Substitutions in a minibinder against a Streptomycetaceae helicase associated domain

The binder covered a surface of mixed character on its target, a helicase associated domain-containing protein from Streptomycetaceae. One side was helical, with an alanine-rich face bordered by polar and acidic side chains, and the other offered the exposed backbone of a strand.

Target sequence: MAAKQAAEAEPAVSRVNRFAQGLAALAAFVEQHGHPRVPRPHKQPLETVEVGPGGEDVASVSHFALGTWLNNQKSRRAKLTVGQLTQLAEHGVDWA

Starting design, an 88-residue minibinder: MLETTLRSYERAFRRIARENPENAEEYARVLEALKSVLRRRDASRARETYRLVVRVLEENRHVLEPSDYGFLMFRARHKFARLIRESQ

Structure prediction before any mutation:
């Protein structure tokens, strides 16, 4: 299975990538606000750096719909792995 | 919290070192550099340290759960973004 083709075509890979982004956004929110109580409409700004074609750094800013994302994770918590639940709990999110 | 993020890196690097013991000392040095740069906000070493961290993660992505790998990659880019720009 070609890595590039599989990564672009696999819905499971996209879902895992979305979870990683959400968790990173949650970590940024908690770092900034000191608590995990994210309002549902909250969109978290994320500054990231990518290495460009010539080796230079390219900075970008995106906004992640963190409040909606957390609500969706709560709704689907029975489908989350133990590892995913542990990661959320490490950032203060525990729905029992 | 920076310490929660650092614990995530420690856990990942420990697992990587366990699966690749011949490189364990190198991985430990990269982890300590990451901790030092982020705790001290050491812009002068940020780019070099970022590249080392990314290399270790990419070389060993198959050892990590996909969500752990993605999280660590996104956090590295985020935490180092400001420092890397300052080191230019």
């Amino acid at each position: 299975m070609a890595a590039k083709q599989a990564a672009e075509a696999e819905p499971a890979v996209s879902r895992v990538n979305r979870f990683a982004q959400g968790l990173a956004a949650l970590a940024a929110f908690v770092e900034q606000h000191g608590h995990p109580r994210v309002p549902r409409p909250h969109k978290q700004p994320l500054e990231t750096v990518e290495v460009g074609p010539g080796g230079e750094d390219v900075a970008s800013v995106s906004h992640f719909a963190l409040g909606t994302w957390l609500n969706n994770q709560k709704s689907r918590r029975a489908k989350l792995t133990v590892g995913q639940l542990t990661q959320l709990a490490e950032h203060g999110v525990d729905w029992a | 919290m920076l310490e929660t993020t650092l614990r995530s890196y420690e856990r990942a690097f420990r697992r990587i070192a366990r699966e690749n013991p011949e490189n364990a000392e190198e991985y430990a040095r990269v982890l300590e550099a990451l901790k030092s740069v982020l705790r001290r906000r050491d812009a002068s070493r940020a780019r070099e340290t970022y590249r080392l961290v990314v290399r270790v993660l990419e070389e060993n992505r198959h050892v990590l759960e996909p969500s752990d790998y993605g999280f660590l990659m996104f956090r590295a880019r985020h935490k180092f973004a400001r420092l890397i720009r300052e080191s230019q």

The binder's fourth helix lay between the target's helical face, around Ala20 to Glu31, and its strand around Glu47 to Val51. The first and third helices of the binder reached the margins of the site. All structures and binding outcomes described here were predicted by computer, and none was measured.

1. F71Q made predicted affinity fall sharply. In the binder's fourth helix, Phe71 had rested on target Leu23, Ala24, Ala27 and His91. The variant could not be placed reliably, but a flexible, polar glutamine was probably a poor cover for this largely nonpolar patch.

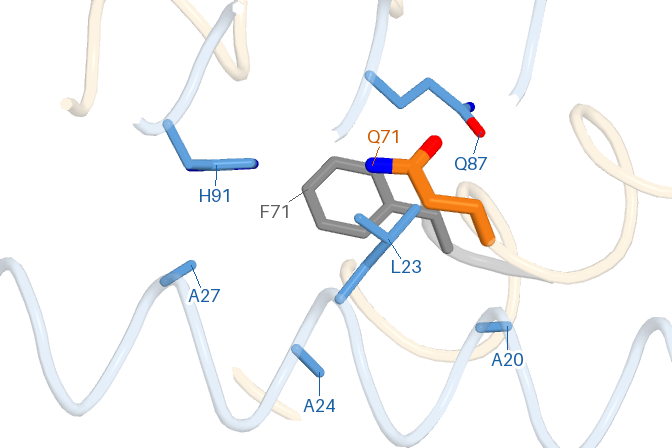
F71Q is shown with the old side chain in gray, the new one in orange and target residues, including Leu23, Ala24, Ala27 and His91, in blue. The close-ups each come from a single predicted structure, whose polar contacts are dashed; the text goes by what most predictions agree on, which may be fewer bonds.

2. F74S/R77V/H78K was predicted to bind far more weakly than the start. Binder Phe74 had covered target Asn17, Ala20 and Gln21, while Arg77 had paired with target Glu50 and His78 had hydrogen-bonded to the target backbone at Glu47. With no dependable model of the complex, the loss could not be divided among the three.

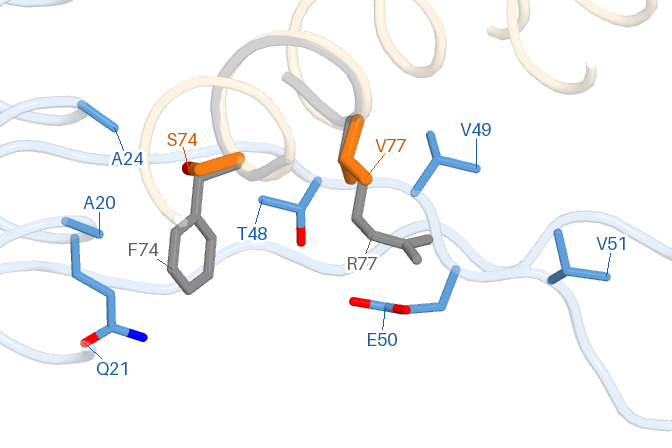
R77V and F74S are overlaid on the earlier design's pose near target Ala20, Gln21, Thr48 and Glu50.

3. With S67A/R75K, predicted affinity fell. Binder Ser67 had touched target Phe19, and Arg75 had lain across target Ala24 and Ala27 to form a salt bridge with Glu31. Lysine kept the charge but lacked arginine's flat, far-reaching head. That may have mattered, although the binding mode was uncertain and the serine hydroxyl was lost too.

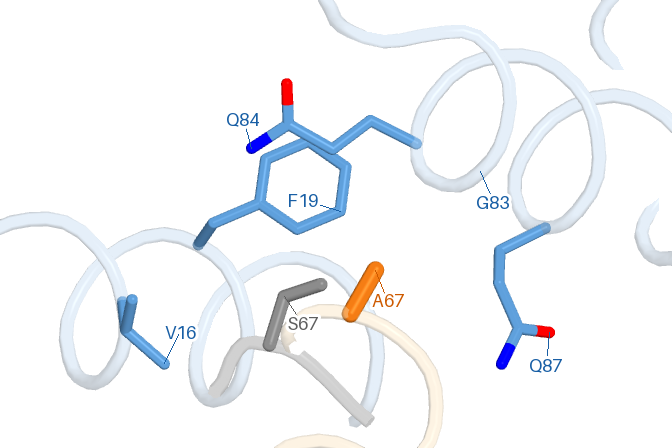
S67A is shown beside target Val16, Phe19 and Gln87.

4. M1H/H78K/A81W lowered predicted affinity greatly and left no trustworthy pose. Binder Met1 had only grazed target Glu31, whereas His78 and Ala81 had sat directly against the target strand. The two substitutions facing the strand were therefore the likelier causes, though neither was tested alone.

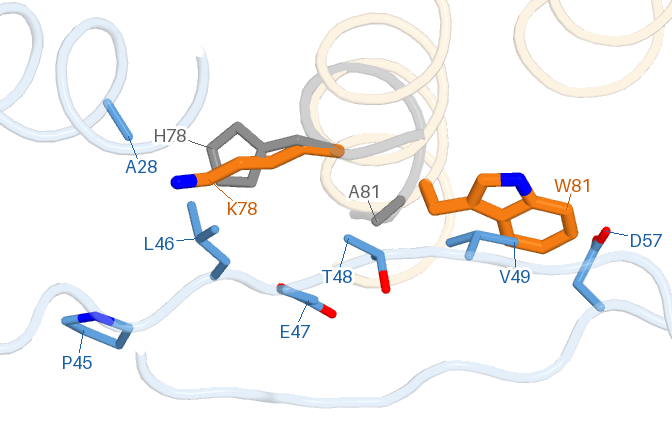
A81W and H78K are overlaid on the earlier design's pose beside target Leu46, Glu47, Thr48 and Val49.

5. D68L left predicted affinity about the same and was not kept. Binder Asp68 had hydrogen-bonded to target Gln87, and leucine packed against that residue instead. Elsewhere, binder Thr4 lost its packing with target Glu90, as did binder Arg77 with target Glu50. Either polar or nonpolar contact seemed acceptable at position 68.

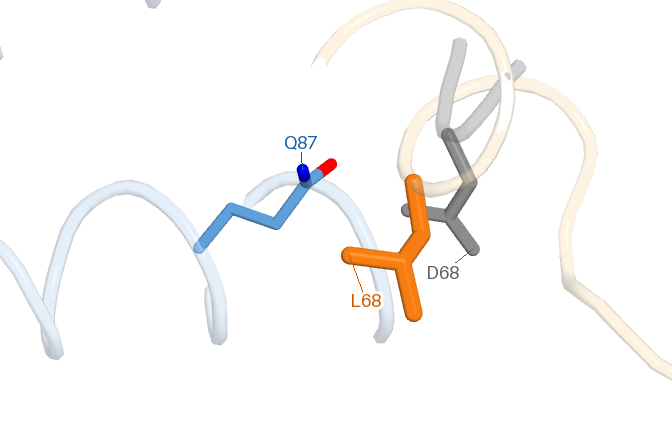
D68L is shown next to target Gln87.

6. T4L/S67V/R77I was predicted to bind about as tightly as the start, which stayed the best design so far. Binder Leu4 largely withdrew from target Glu90 and His91, Val67 still met target Phe19, and Ile77 retained only target Thr48. New contacts, from binder Arg51 to target Asp57 and from binder His78 and Arg82 to target Glu47, may have offset the lost salt bridge to Glu50.

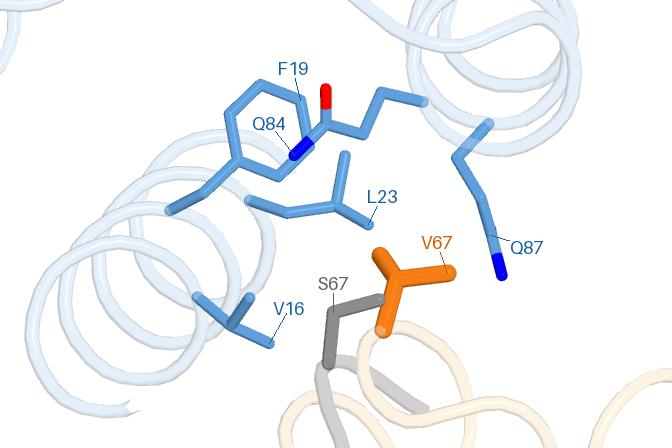
S67V is shown among target Val16, Phe19, Leu23 and Gln87.

7. Predicted affinity fell with R11H/R75K/H78Y. The original binder residues had made salt bridges to target Glu90 and Glu31 and a hydrogen bond to the Glu47 backbone, respectively. A mostly neutral histidine would replace the first bridge poorly, but the variant's placement was too uncertain to show which interactions survived.

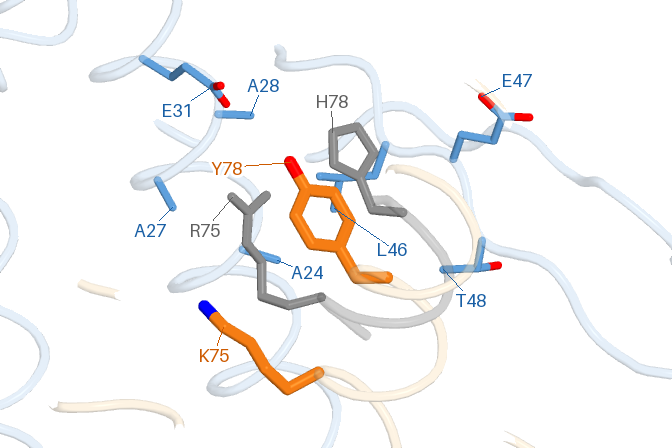
H78Y and R75K are shown with target Ala27, Glu31, Leu46 and Glu47.

8. G70Y/F71Y/H78R was predicted to bind more weakly. Binder Gly70 had just brushed target Ala20, so a tyrosine there may have crowded the helical face. The variant also added a hydroxyl to the binder's Phe71 ring and replaced the histidine bonded to the target strand. No reliable structure emerged to distinguish these possibilities.

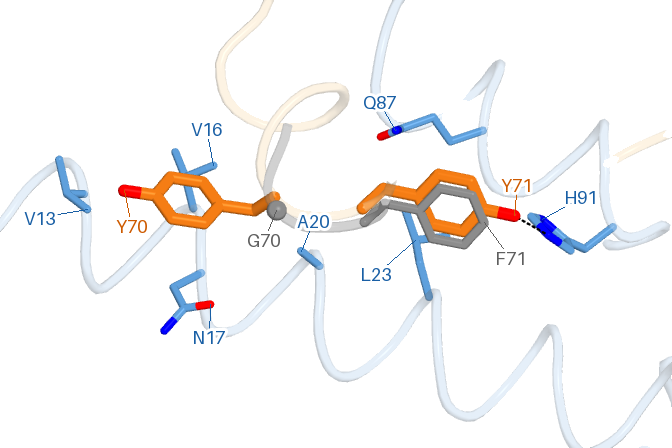
F71Y and G70Y are shown near target Val16, Ala20, Leu23 and His91.

9. F71R caused a large fall in predicted affinity, with no convincing bound arrangement. It put a charge where the binder's phenyl ring had covered target Leu23, Ala24 and Ala27. Together with the glutamine variant, this suggested that the patch needed a hydrophobic partner.

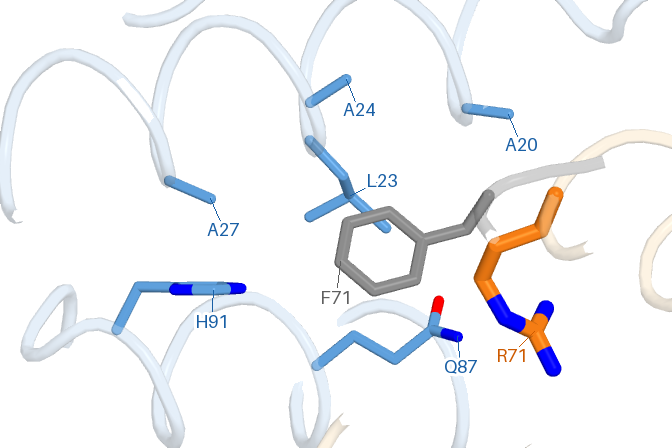
F71R is shown against target Leu23, Ala24, Ala27 and His91.

10. For D68N/F71I/K79T, predicted binding was weaker and the pose unresolved. Isoleucine kept binder position 71 hydrophobic but may not have matched the ring's breadth. Threonine also removed the charge with which binder Lys79 had paired with target Glu31, and asparagine altered the partner of target Gln87, so no single cause could be assigned.

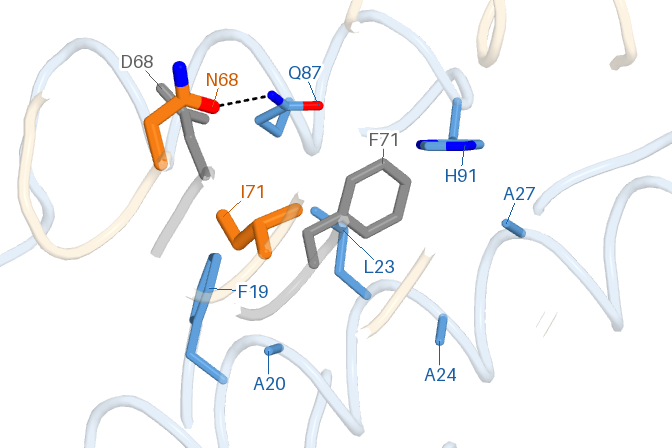
F71I and D68N are shown with target Leu23, Ala24, Ala27 and Gln87.

11. A81I alone reduced predicted affinity. The binder's alanine had fitted against target Glu47, Thr48 and Val49. Isoleucine branches close to the backbone and favors a helix less than alanine does, which may have disturbed that close approach, although its contacts could not be established.

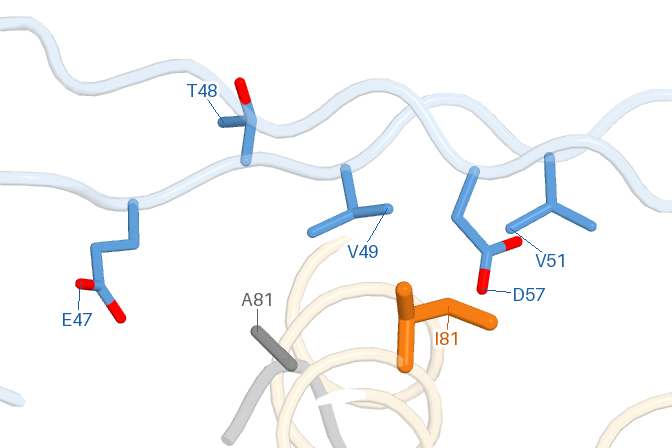
A81I is shown beside target Glu47, Thr48 and Val49.

12. A81I/Q88Y was also predicted to bind more weakly than the start, again without a settled pose. The binder's terminal Gln88 had hydrogen-bonded to target Asp57. Because A81I was unfavorable by itself, this showed only that a terminal tyrosine did not rescue it.

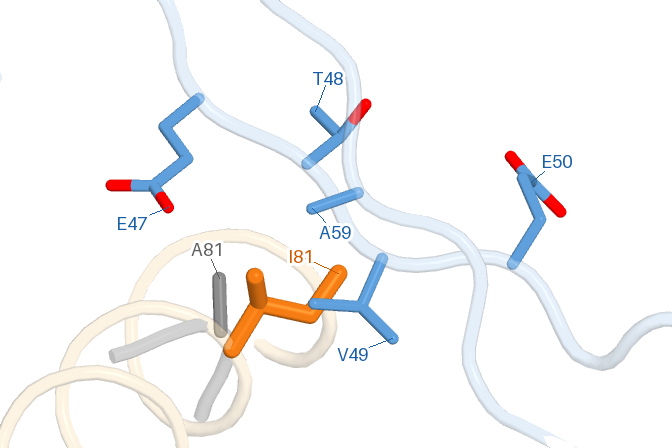
A81I is overlaid on the earlier design's pose near target Glu47, Thr48, Val49 and Ala59.

13. R75H/R82H brought a fall in predicted affinity. Binder Arg82 had scarcely reached target Glu47, whereas Arg75 had supplied both packing and a salt bridge to target Glu31. The shorter side chain at position 75 was thus the likelier cause, though the modelled complex was too doubtful to confirm it.

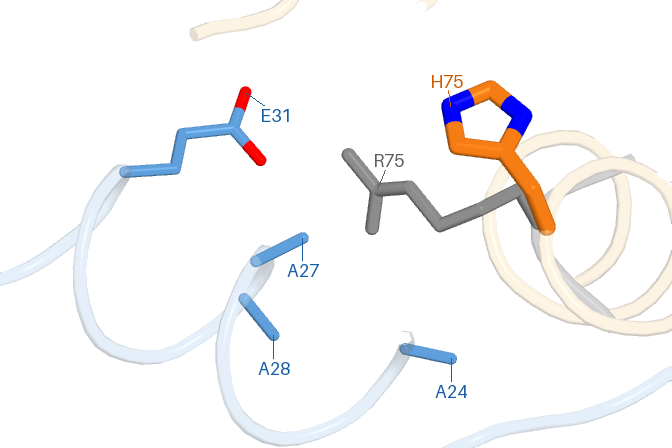
R75H is shown with target Ala24, Ala27, Ala28 and Glu31.

14. Y50F raised predicted affinity and became the best design so far. In the binder's third helix, Tyr50 had hydrogen-bonded to the backbone of target Val49 and leaned on Val51, whereas phenylalanine made no persistent target contact. Binder Phe80 now packed against target Val49, while Phe74 lost touch with target Ala20. Removing the hydroxyl may have let the strand settle against the fourth helix, where binder Arg77 made a main-chain hydrogen bond with target Val49.

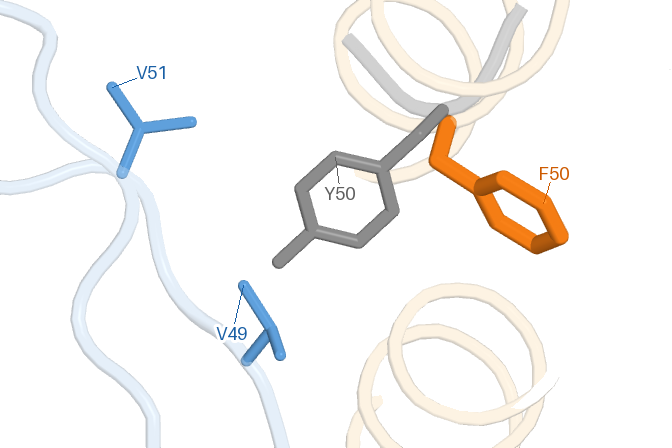
Y50F is shown beside target Val49 and Val51.

15. Added to the Y50F design, T4A/S67T/R77Q left predicted affinity essentially unchanged and was not carried forward. Binder Ala4 gave up target Glu90 and His91, and position 67 traded a hydrogen bond to target Gln87 for packing against Phe19. Binder Gln77 kept the main-chain bond to target Val49 and replaced the Glu50 salt bridge with a hydrogen bond, suggesting that the charge was dispensable.

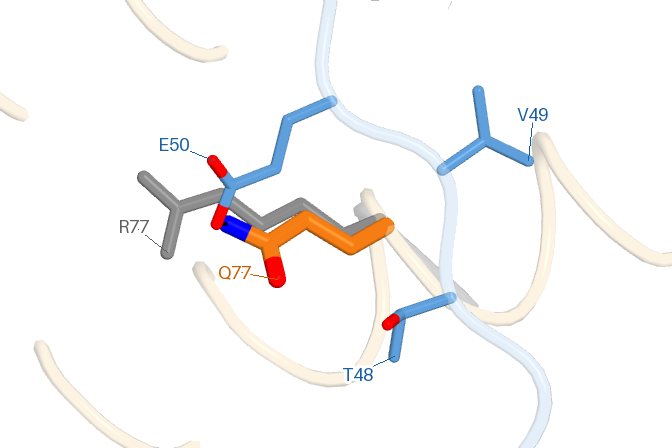
R77Q is shown along target Thr48, Val49 and Glu50.

16. D68T/R77N/A81K was predicted to bind much more weakly than the Y50F design, and no credible complex was obtained. Binder positions 68 and 77, facing target Gln87 and the strand, had tolerated other substitutions, which cast suspicion on lysine in the close-packed site of Ala81. However, threonine and asparagine are both poor helix formers and could have contributed.

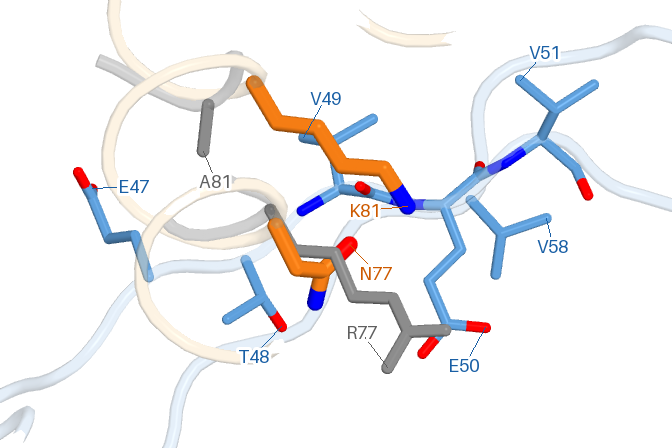
A81K and R77N are overlaid on the earlier design's pose along target Glu47, Thr48, Val49 and Glu50.

17. With S67T/R75Y, predicted affinity rose sharply, and both substitutions were carried forward. Binder Thr67 packed against target Phe19 in place of serine's bond to Gln87, while Tyr75 stayed on target Ala27 without arginine's salt bridge. Binder Arg47 and Phe50 gained contacts around the target strands, and Thr4 and Phe71 lost theirs with target His91. A flat ring may have suited the alanine-rich face. S67T had already appeared in a neutral variant, which pointed toward the tyrosine without isolating it.

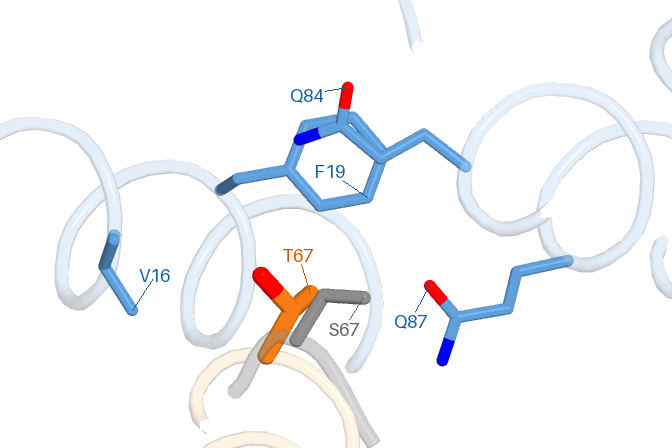
S67T is shown near target Val16, Phe19, Gln84 and Gln87.

18. M1S/F74L/A81Y was predicted to bind more tightly still and became the best design so far. Binder Phe74 had touched target Ala20 and Gln21, whereas leucine nestled among Val13, Val16, Gln21, Ala24 and Leu46, plausibly a better fit to this mostly aliphatic pocket. Binder Tyr81 kept alanine's strand contacts and reached target Ala59, so bulk alone could not explain the earlier losses at that position. Binder Ser1 remained marginal, near target Val30.

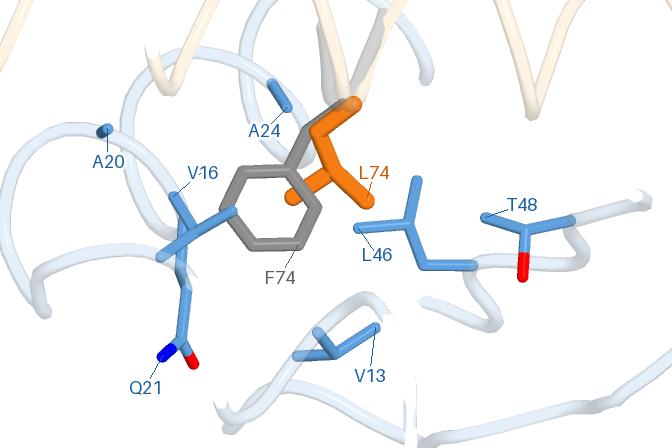
F74L is shown among target Val13, Val16, Gln21, Ala24 and Leu46.

19. R77A/Y81A made little difference to predicted affinity and was not adopted. Binder Ala77 kept its main-chain bond to target Val49, losing both the Glu50 salt bridge and a potentially repulsive approach to target Arg15. Binder Ala81 lost target Ala59, while Leu74 gained target Ala12 and Tyr75 gained target Ala24 and Ala28. This hinted that Leu74 mattered more than Tyr81 in the preceding gain, although compensating effects could not be excluded.

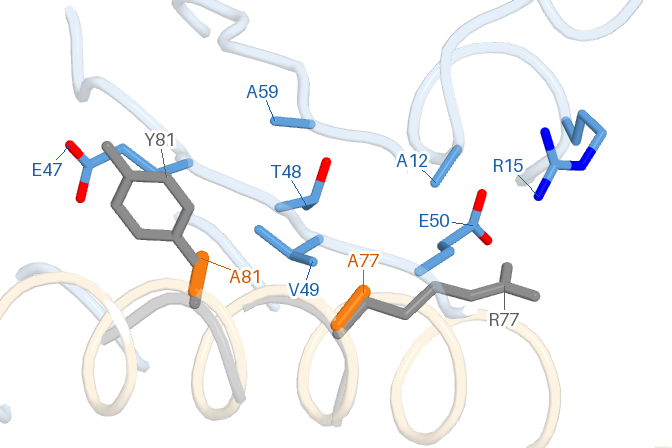
R77A and Y81A are shown with target Arg15, Glu47, Val49, Glu50 and Ala59.

The best design overall was variant 18, which carried M1S/Y50F/S67T/F74L/R75Y/A81Y. It had a confidently modelled interface and was predicted to bind far more tightly than the start.

Final sequence: SLETTLRSYERAFRRIARENPENAEEYARVLEALKSVLRRRDASRARETFRLVVRVLEENRHVLEPTDYGFLMLYARHKFYRLIRESQ

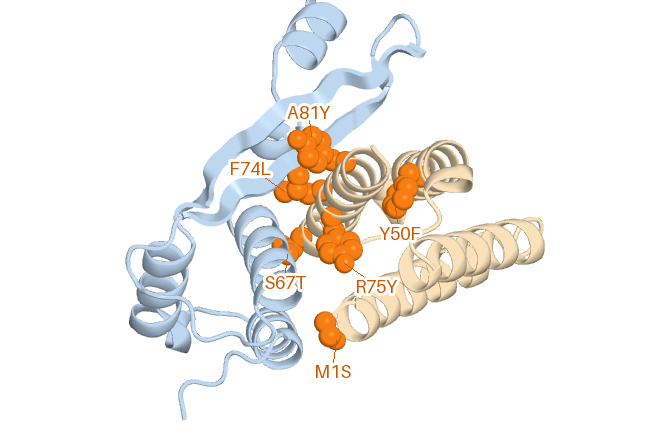
The whole final complex is shown with the target in pale blue, the binder in pale orange and the side chains that differ from the start as orange spheres.

The predictions favored a binder whose fourth helix presented well-fitted nonpolar surfaces to the target's helical face. That meant phenylalanine at 71 over target Leu23, Ala24 and Ala27, leucine at 74 toward target Val13, Val16 and Leu46, and tyrosine at 75 on target Ala27, with threonine at 67 against target Phe19. The last three were favored only as parts of combined substitutions. In the final model, binder Thr67 and Tyr75 also hydrogen-bonded to target Asn17 and Glu31, respectively, and binder Arg11, Arg47, Lys79 and Arg82 paired with the target's acidic rim.

Along the target strand, the favored design had phenylalanine rather than tyrosine at binder position 50, with hydrogen bonds to the target backbone from binder His78 and the main chain of residue 77. The side chains at 4, 68 and 77 had more freedom, and 81 accepted alanine or tyrosine. The predictions argued most clearly against polar or charged replacements for Phe71 and against isoleucine at 81. Replacing His78, or placing lysine or histidine at 75 or lysine or tryptophan at 81, also went with weaker predicted binding, though always alongside other substitutions.